# Designing a minibinder against a winged helix-turn-helix regulator

The target is a winged helix-turn-helix transcriptional regulator from Verrucomicrobiae.

Target sequence: MRSIKKSPIVVTSPPPKQKLSRPALEKVAGIFSAFADATRLSILQELRGGRLSVGELVANLGTSQANISKHLKLLHQAGLLTREREGLQVFYKVSEDSVYEMCQFACKRLNENAQASITEDYFI

Starting binder sequence: SQLAEVEGQARSATDPRARRLFERAARLVREAERKGRAPEDVREVREAFSEAMDAYDDAIDEELRRNQ

The two are predicted to dock like this:
Amino acid sequence: MRSIKKSPIVVTSPPPKQKLSRPALEKVAGIFSAFADATRLSILQELRGGRLSVGELVANLGTSQANISKHLKLLHQAGLLTREREGLQVFYKVSEDSVYEMCQFACKRLNENAQASITEDYFI
Amino acid sequence: SQLAEVEGQARSATDPRARRLFERAARLVREAERKGRAPEDVREVREAFSEAMDAYDDAIDEELRRNQ
Repeated sequence: MRSIKKSPIVVTSPPPKQKLSRPALEKVAGIFSAFADATRLSILQELRGGRLSVGELVANLGTSQANISKHLKLLHQAGLLTREREGLQVFYKVSEDSVYEMCQFACKRLNENAQASITEDYFI
Repeated sequence: SQLAEVEGQARSATDPRARRLFERAARLVREAERKGRAPEDVREVREAFSEAMDAYDDAIDEELRRNQ
């Protein structure tokens, strides 16, 4: 015969969170917008191998220096890149490897749709 | 080239102070090259470039704070 007093199951609930305001949501959307460009995704892809200068990115991607500098500024403003100086050259690298987690979410979805991506293996 | 890098930074800077400082640094690079010196070895060039970079970084850091 059980004489154990039944304790209520303690459910630890997080405190209710307020919904994000419109300006806060726009800040979140701004980060996603930084990824939403093929040139910026190409820059992130090139930076997998380590830091690169503007000139190296221009050479690797075959577009103008003005275009690359604009996209680098947008990525840097979103906090996705850091910038390093060596002499009179400026190099860029991803701010942390977790930046690629956003890219890989999209790539994994495209890869999981196997019929649509038979000729591609998406990885950024 | 280092001059092309500095001029590119001036063109891409939206902050007026950072742009002016990169333009000044570019002028000093050209002067050093005209005198046959490597620009990175000239103290005035290094100092102008550093000041320009600090202004550029400050402007970007401010933009990121406003976007949070």

The structures here are modeled rather than measured, so every effect on binding is a prediction.

## 1. Positions 45 and 60

Mutating the binder's valine 45 to alanine and isoleucine 60 to leucine gives a better predicted binder. Ala45 largely withdraws from the target's Leu88, while Leu60 reaches target Gln77, where isoleucine had no stable partner. Binder Phe49 also spreads onto the target's Gln89 and Val90, and binder Asp54 forms a salt bridge with target Arg85. Either mutation could be responsible, and both carry forward in what is now the current lead.

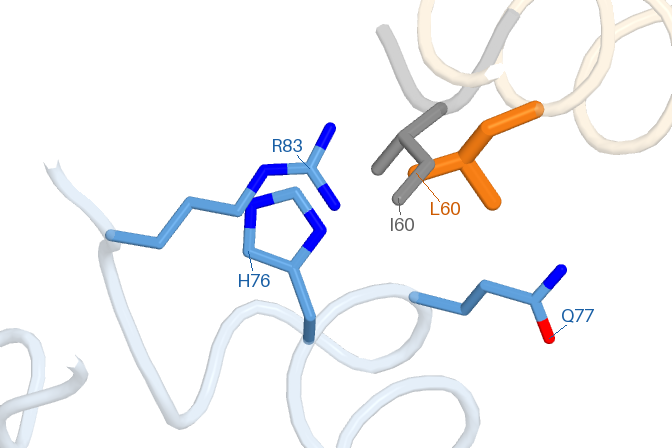
Isoleucine 60 to leucine near the target's His76, Gln77 and Arg83, with the old side chain gray, the new one orange and target residues blue. In every panel, a dashed line is a polar contact in that particular model; the text counts only contacts that most of the models share.

## 2. Positions 6, 37 and 58

Changing valine 6 to isoleucine, arginine 37 to glycine and aspartate 58 to alanine is expected to hurt. Ile6 only grazes the target's Leu88, as valine did, and the other two positions have no lasting target contact before or after. Binder Arg46 even gains a contact with that leucine, so the interface offers little explanation.

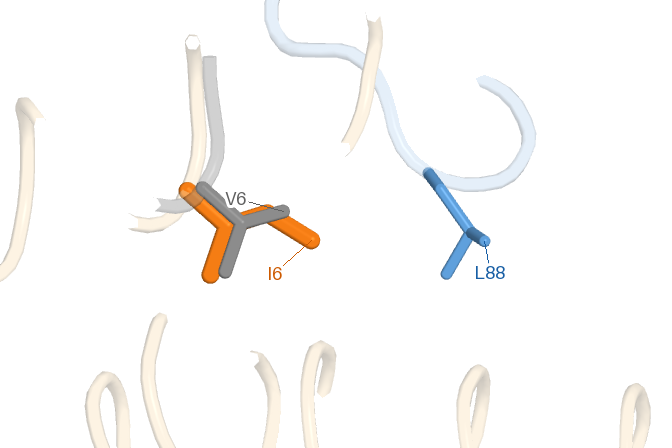
Valine 6 to isoleucine beside the target's Leu88.

## 3. Positions 8 and 49

With glycine 8 to glutamine and phenylalanine 49 to leucine, the predicted effect is strongly negative, and the binder can no longer be placed reliably. Gly8 only brushed the target's Gln65, but Phe49, on the binder's third helix, covered target Leu88, Gln89 and Val90. Leucine may be too small to replace that broad ring, although the added bulk at position 8 could also contribute.

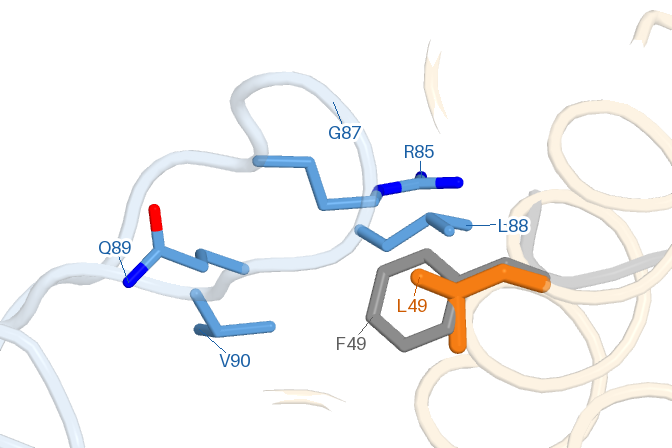
Phenylalanine 49 to leucine, overlaid on the earlier design's pose, with the target's Arg85, Leu88, Gln89 and Val90.

## 4. Positions 6, 9 and 53

The variant combining valine 6 to isoleucine, glutamine 9 to phenylalanine and methionine 53 to alanine comes out far ahead in the prediction. On the binder's first helix, Phe9 lies against the target's Val54, Gln65 and Val90, where glutamine made only glancing contacts, and Ile6 now settles onto target Leu88. Ala53 gives up most of methionine's contact with target Arg83, Arg85 and Val90. Binder Glu5 also gains a hydrogen bond to target Gln89.

Burying an aromatic ring against two valines is a plausible source of the gain, perhaps with the smaller residue 53 making room, but no mutation is isolated. All three enter the current lead.

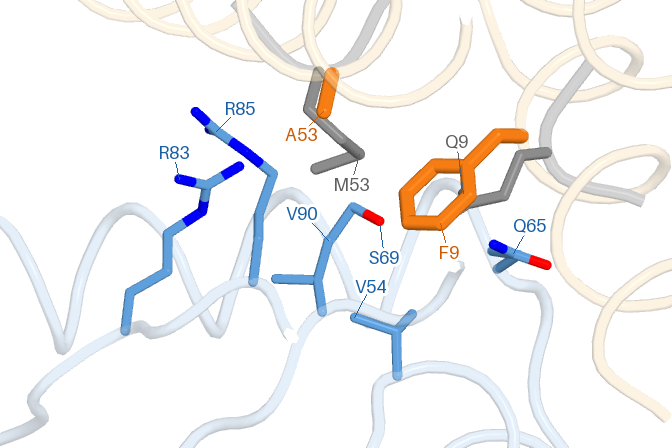
Glutamine 9 to phenylalanine and methionine 53 to alanine, with the old binder overlaid on the new pose, near target Val54, Gln65, Arg83, Arg85 and Val90.

## 5. Positions 5 and 64

Mutating glutamate 5 to serine and leucine 64 to tyrosine makes a much poorer predicted binder. Glu5 hydrogen-bonded to the target's Ser53 and Gln89 and to the backbone of its Val54 and Gly55. Serine, probably too short for that network, makes only a backbone hydrogen bond with target Gln65. Tyr64 leaves leucine's place against target Lys70, Lys73 and Leu74 for Gln77, and the binder shifts on the surface.

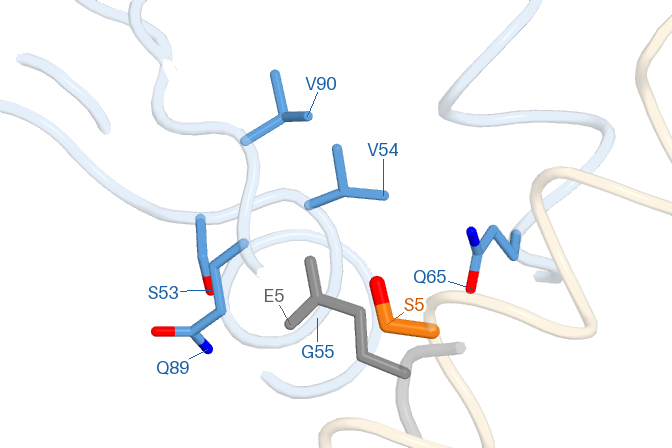
Glutamate 5 to serine among the target's Ser53, Val54, Gly55, Gln65 and Gln89.

## 6. Positions 54 and 64

Aspartate 54 to leucine, together with leucine 64 to phenylalanine, is expected to hurt considerably. Leu54 still touches the target's Arg85 but cannot pair with its charge. Phe64 keeps target Leu74 and, like tyrosine, trades Lys70 and Lys73 for Gln77. An aromatic ring may fit poorly where leucine lay along the lysines, though the lost salt bridge is an equally available explanation.

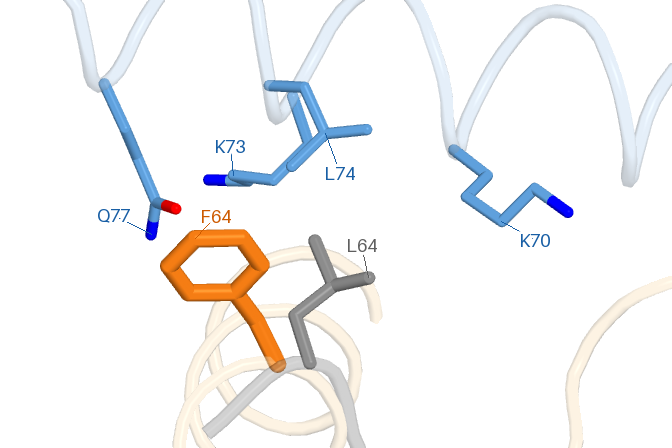
Leucine 64 to phenylalanine beside the target's Lys70, Lys73, Leu74 and Gln77.

## 7. Positions 2 and 60

For glutamine 2 to glutamate and leucine 60 to aspartate, the predicted effect is negative. Glu2 stays against the target's Leu88 but loses glutamine's hydrogen bond to that residue's backbone. In the current lead, Leu60 rests on target Ser69, Lys70 and Lys73; aspartate keeps only Lys73 and adds a salt bridge to target Arg83. Lysine has a long hydrocarbon stem, and covering it may be worth more than another charge pair.

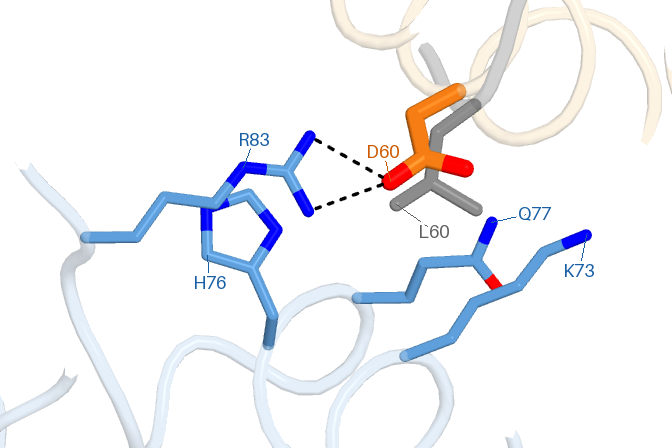
Leucine 60 to aspartate, with the old binder overlaid on the new pose, near target Lys73, His76, Gln77 and Arg83.

## 8. Positions 5, 45 and 56

A variant with glutamate 5 to leucine, alanine 45 to leucine and tyrosine 56 to leucine falls far behind in the prediction. Leu5 moves to the target's Gln65, and its side chain can make none of glutamate's hydrogen bonds. Leu56 loses tyrosine's contact with target Ser69. Leu45 does sit more fully against target Leu88, but binder Ile6 comes off that residue, so the added bulk may merely exchange one contact for another.

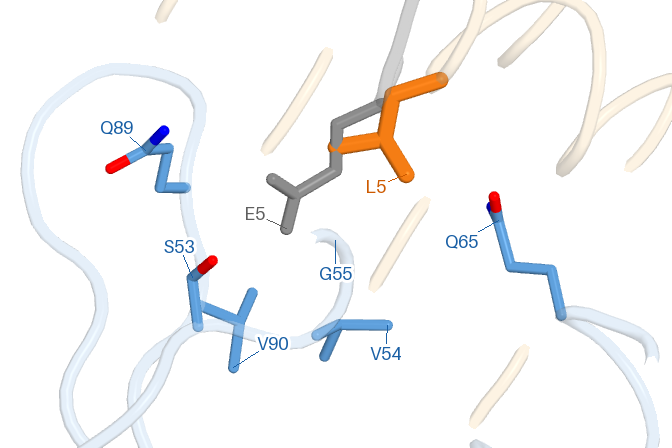
Glutamate 5 to leucine with the target's Ser53, Val54, Gly55, Gln65 and Gln89.

## 9. Positions 38 and 57

Changing alanine 38 to isoleucine and aspartate 57 to leucine yields a far poorer predicted binder, with no dependable binding position. Ala38 sits in a binder loop and had no persistent target contact, whereas Asp57 formed a salt bridge with the target's Lys73. Putting hydrocarbon beside that positive charge is the more obvious suspect, though an effect on the loop cannot be excluded.

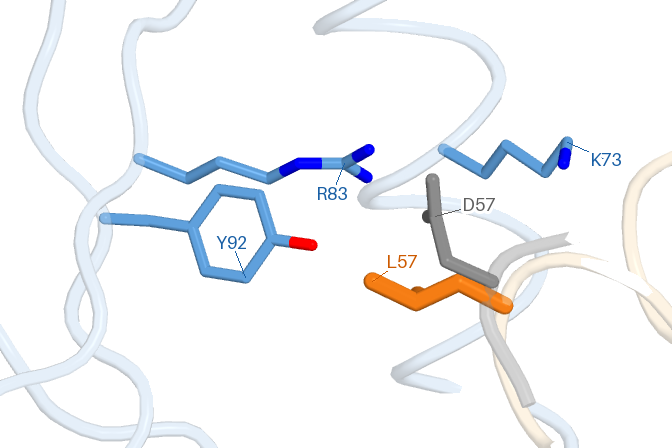
Aspartate 57 to leucine near the target's Lys73, Arg83 and Tyr92.

## 10. Positions 2 and 55

Glutamine 2 to proline with alanine 55 to arginine is expected to help. The local contacts do not show why: Pro2 loses the hydrogen bond to the target's Leu88 backbone and only skims that residue, and Arg55 finds no regular partner. Elsewhere, binder Glu5 gains a hydrogen bond to the backbone of target Val90, and binder Glu63 pairs with target Lys70. Proline is often comfortable at the start of a helix, so the benefit may be indirect. Both mutations join the current lead.

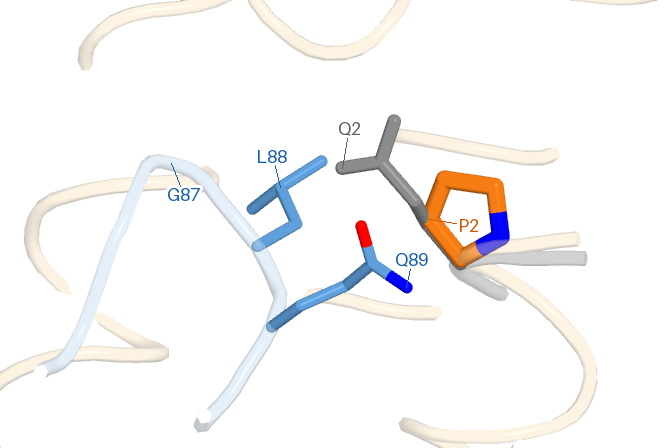
Glutamine 2 to proline beside the target's Gly87, Leu88 and Gln89.

## 11. Positions 5, 57 and 64

The predicted effect of glutamate 5 to glutamine, aspartate 57 to valine and leucine 64 to aspartate is strongly negative, and the model finds no convincing complex. Glutamine keeps the reach of Glu5 but lacks its charge. Valine cannot reproduce the salt bridges from Asp57 to the target's Lys73 and Arg83, and aspartate puts a charge where Leu64 met target Leu74. Any of these could be costly.

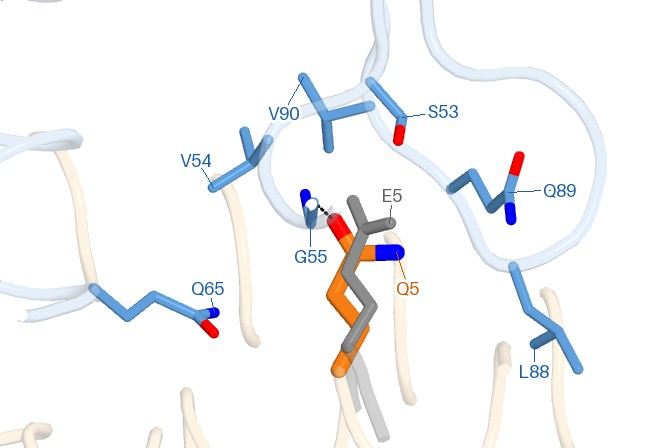
Glutamate 5 to glutamine among the target's Ser53, Val54, Gly55, Gln89 and Val90.

## 12. Positions 49 and 64

Pairing phenylalanine 49 to leucine with leucine 64 to alanine leaves the binder far behind in the prediction, again without a trustworthy placement. Both mutations shrink hydrophobic side chains, one from over the target's Leu88, Gln89 and Val90, the other from against its Lys73 and Leu74. Leu49 has now accompanied this result with different partner mutations, which strengthens the inference that the ring matters.

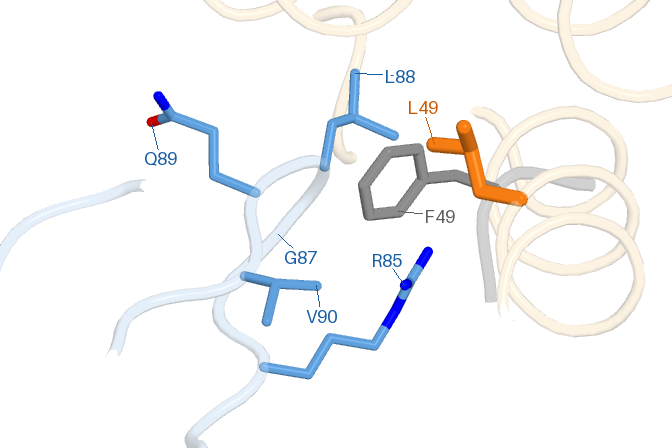
Phenylalanine 49 to leucine near the target's Arg85, Leu88, Gln89 and Val90.

## 13. Positions 12 and 56

Mutating serine 12 to threonine and tyrosine 56 to leucine is expected to hurt badly. Thr12 keeps serine's contact with the target's Ala66. Leu56, however, loses both the packing and the hydrogen bond that tyrosine made with target Ser69, and binder Leu60 and Glu63 let go of target Lys70. As in variant 8, leucine seems unable to stand in for tyrosine's length and hydroxyl.

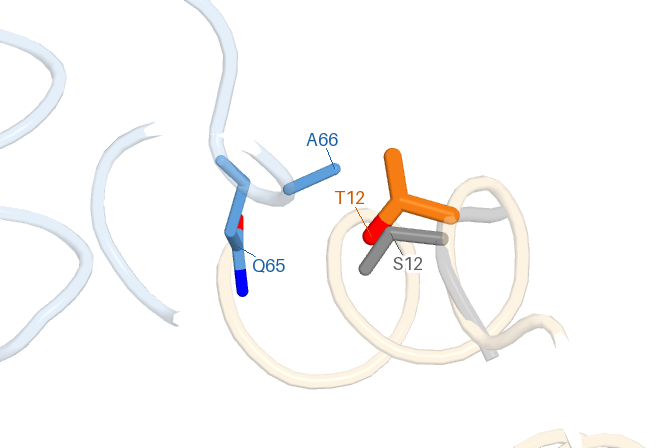
Serine 12 to threonine beside the target's Gln65 and Ala66.

## 14. Positions 4 and 8

Alanine 4 to tyrosine plus glycine 8 to histidine makes a poorer predicted binder. Tyr4, like alanine, has no consistent target contact. His8 presses against the target's Gln65, which glycine only brushed, but binder Glu5 loses its backbone hydrogen bonds with target Gln65 and Val90. The ring at position 8 may crowd the glutamate one helical turn away.

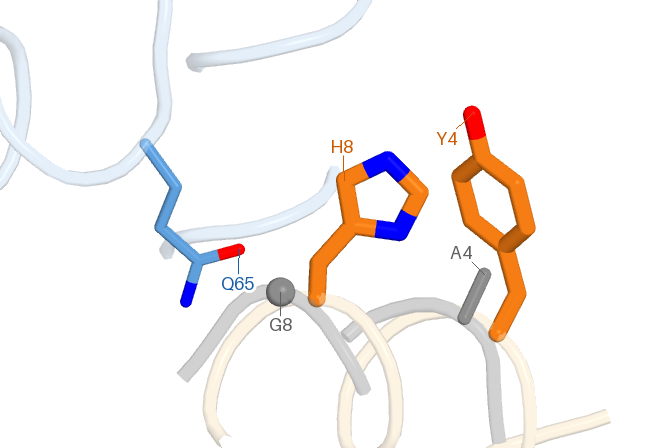
Glycine 8 to histidine and alanine 4 to tyrosine, with the target's Gln65.

## 15. Positions 8 and 61

With glycine 8 to asparagine and aspartate 61 to glutamine, predicted binding is essentially unchanged. Asn8 contacts the target's Gln65, and binder Glu5 loses the same hydrogen bonds as with histidine, so those losses need not be decisive. Gln61 swaps aspartate's salt bridge with target Lys73 for a hydrogen bond and drops the bond to target Gln77. A neutral polar residue may suffice here, unless the mutations offset each other. Neither is kept.

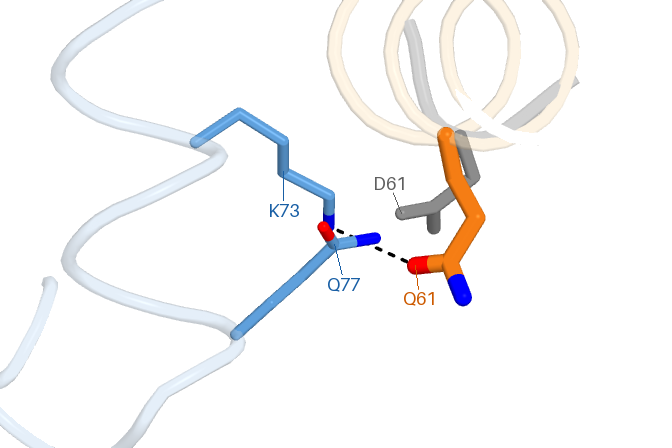
Aspartate 61 to glutamine next to the target's Lys73 and Gln77.

## 16. Positions 53, 54 and 57

Together, alanine 53 to tyrosine, aspartate 54 to glutamate and aspartate 57 to alanine come out behind in the prediction. Tyr53 fills in against the target's Arg83 and Val90 and hydrogen-bonds to its Tyr92. But Glu54, despite keeping the charge, loses the salt bridge to target Arg85, and Ala57 loses those to target Lys73 and Arg83. The new packing apparently does not repay the missing charge pairs.

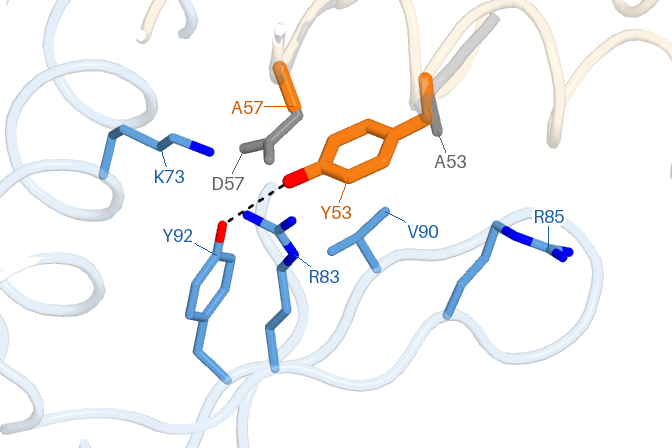
Alanine 53 to tyrosine and aspartate 57 to alanine among the target's Lys73, Arg83, Arg85, Val90 and Tyr92.

## 17. Positions 9 and 29

Changing phenylalanine 9 to glutamate and valine 29 to isoleucine has a large negative predicted effect. Glu9 abandons the target's Val54, Gln65 and Val90 for a salt bridge with its Arg83 and a hydrogen bond to its Tyr92, and the binder shifts. Ile29, on the second helix, gains a firmer contact with target Leu88 while binder Ile6 loses its own. The result fits the idea that the valine patch needs a hydrophobic partner.

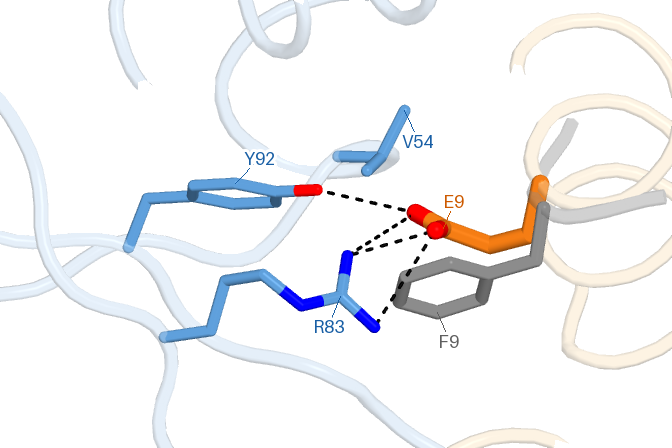
Phenylalanine 9 to glutamate, with the old binder overlaid on the new pose, near target Val54, Arg83 and Tyr92.

## 18. Positions 6 and 8

Isoleucine 6 to glutamate with glycine 8 to alanine gives a much poorer predicted binder that docks differently. Glu6 still touches the target's Leu88, while Ala8 now lies loosely by target Leu88 and Gln89 instead of Gln65. A charge against that leucine is the likelier problem, since position 8 accepted the larger asparagine in variant 15.

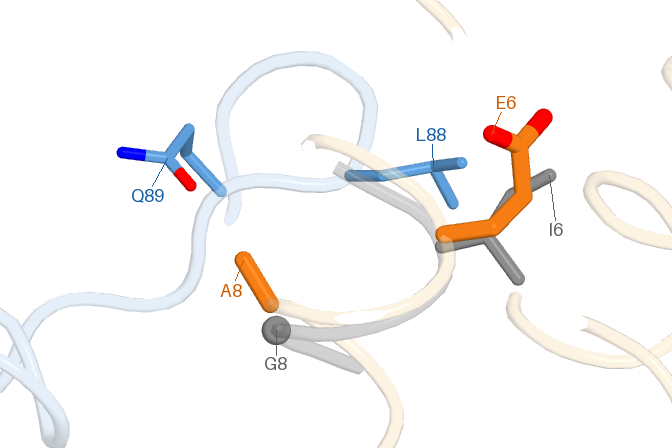
Isoleucine 6 to glutamate and glycine 8 to alanine, with the old binder overlaid on the new pose, near target Leu88 and Gln89.

## What this target wants from a binder

The best design overall is variant 10, a far better predicted binder than the start, with a confidently modeled interface. It carries Pro2, Ile6, Phe9, Ala45, Ala53, Arg55 and Leu60.

Final binder sequence: SPLAEIEGFARSATDPRARRLFERAARLVREAERKGRAPEDVREAREAFSEAADRYDDALDEELRRNQ

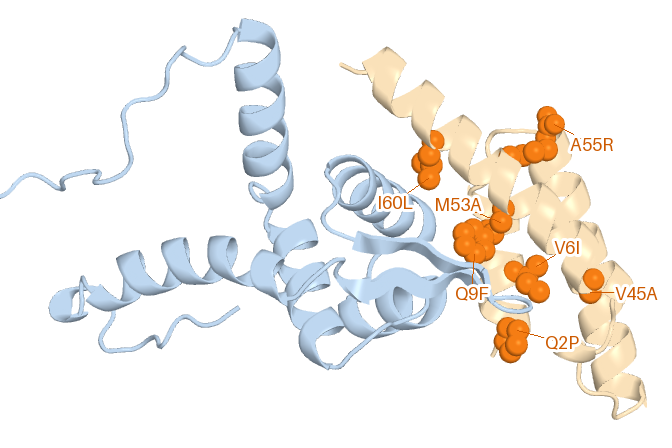
The final complex, with the target pale blue, the binder pale orange and the side chains that differ from the start as orange spheres.

Because mutations always came in groups, the preferences at single positions are inferences. The predictions favor a hydrophobic cluster over the target's Val54, Leu88 and Val90, made of binder Ile6 and the rings of Phe9 and Phe49. Beside it they favor glutamate at binder position 5, bonding to the target's Ser53, Gln89 and nearby backbone.

Along the binder's third helix, they favor aspartates at 54 and 57 facing the target's Arg85, Arg83 and Lys73, and tyrosine at 56 reaching its Ser69. Leucines at 60 and 64 cover the stretch of target helix from Ser69 to Leu74. Binder Asp61 and Glu63 add salt bridges, although that charge may be dispensable.

The predictions disfavor acidic residues at binder positions 6, 9 and 60, leucine in place of Phe49 or Tyr56, and the loss of Glu5 or Asp57. They also disfavor aromatic, tiny or charged replacements for Leu64. Even on this positively charged surface, avoid trading a well-seated hydrophobic side chain for an extra salt bridge.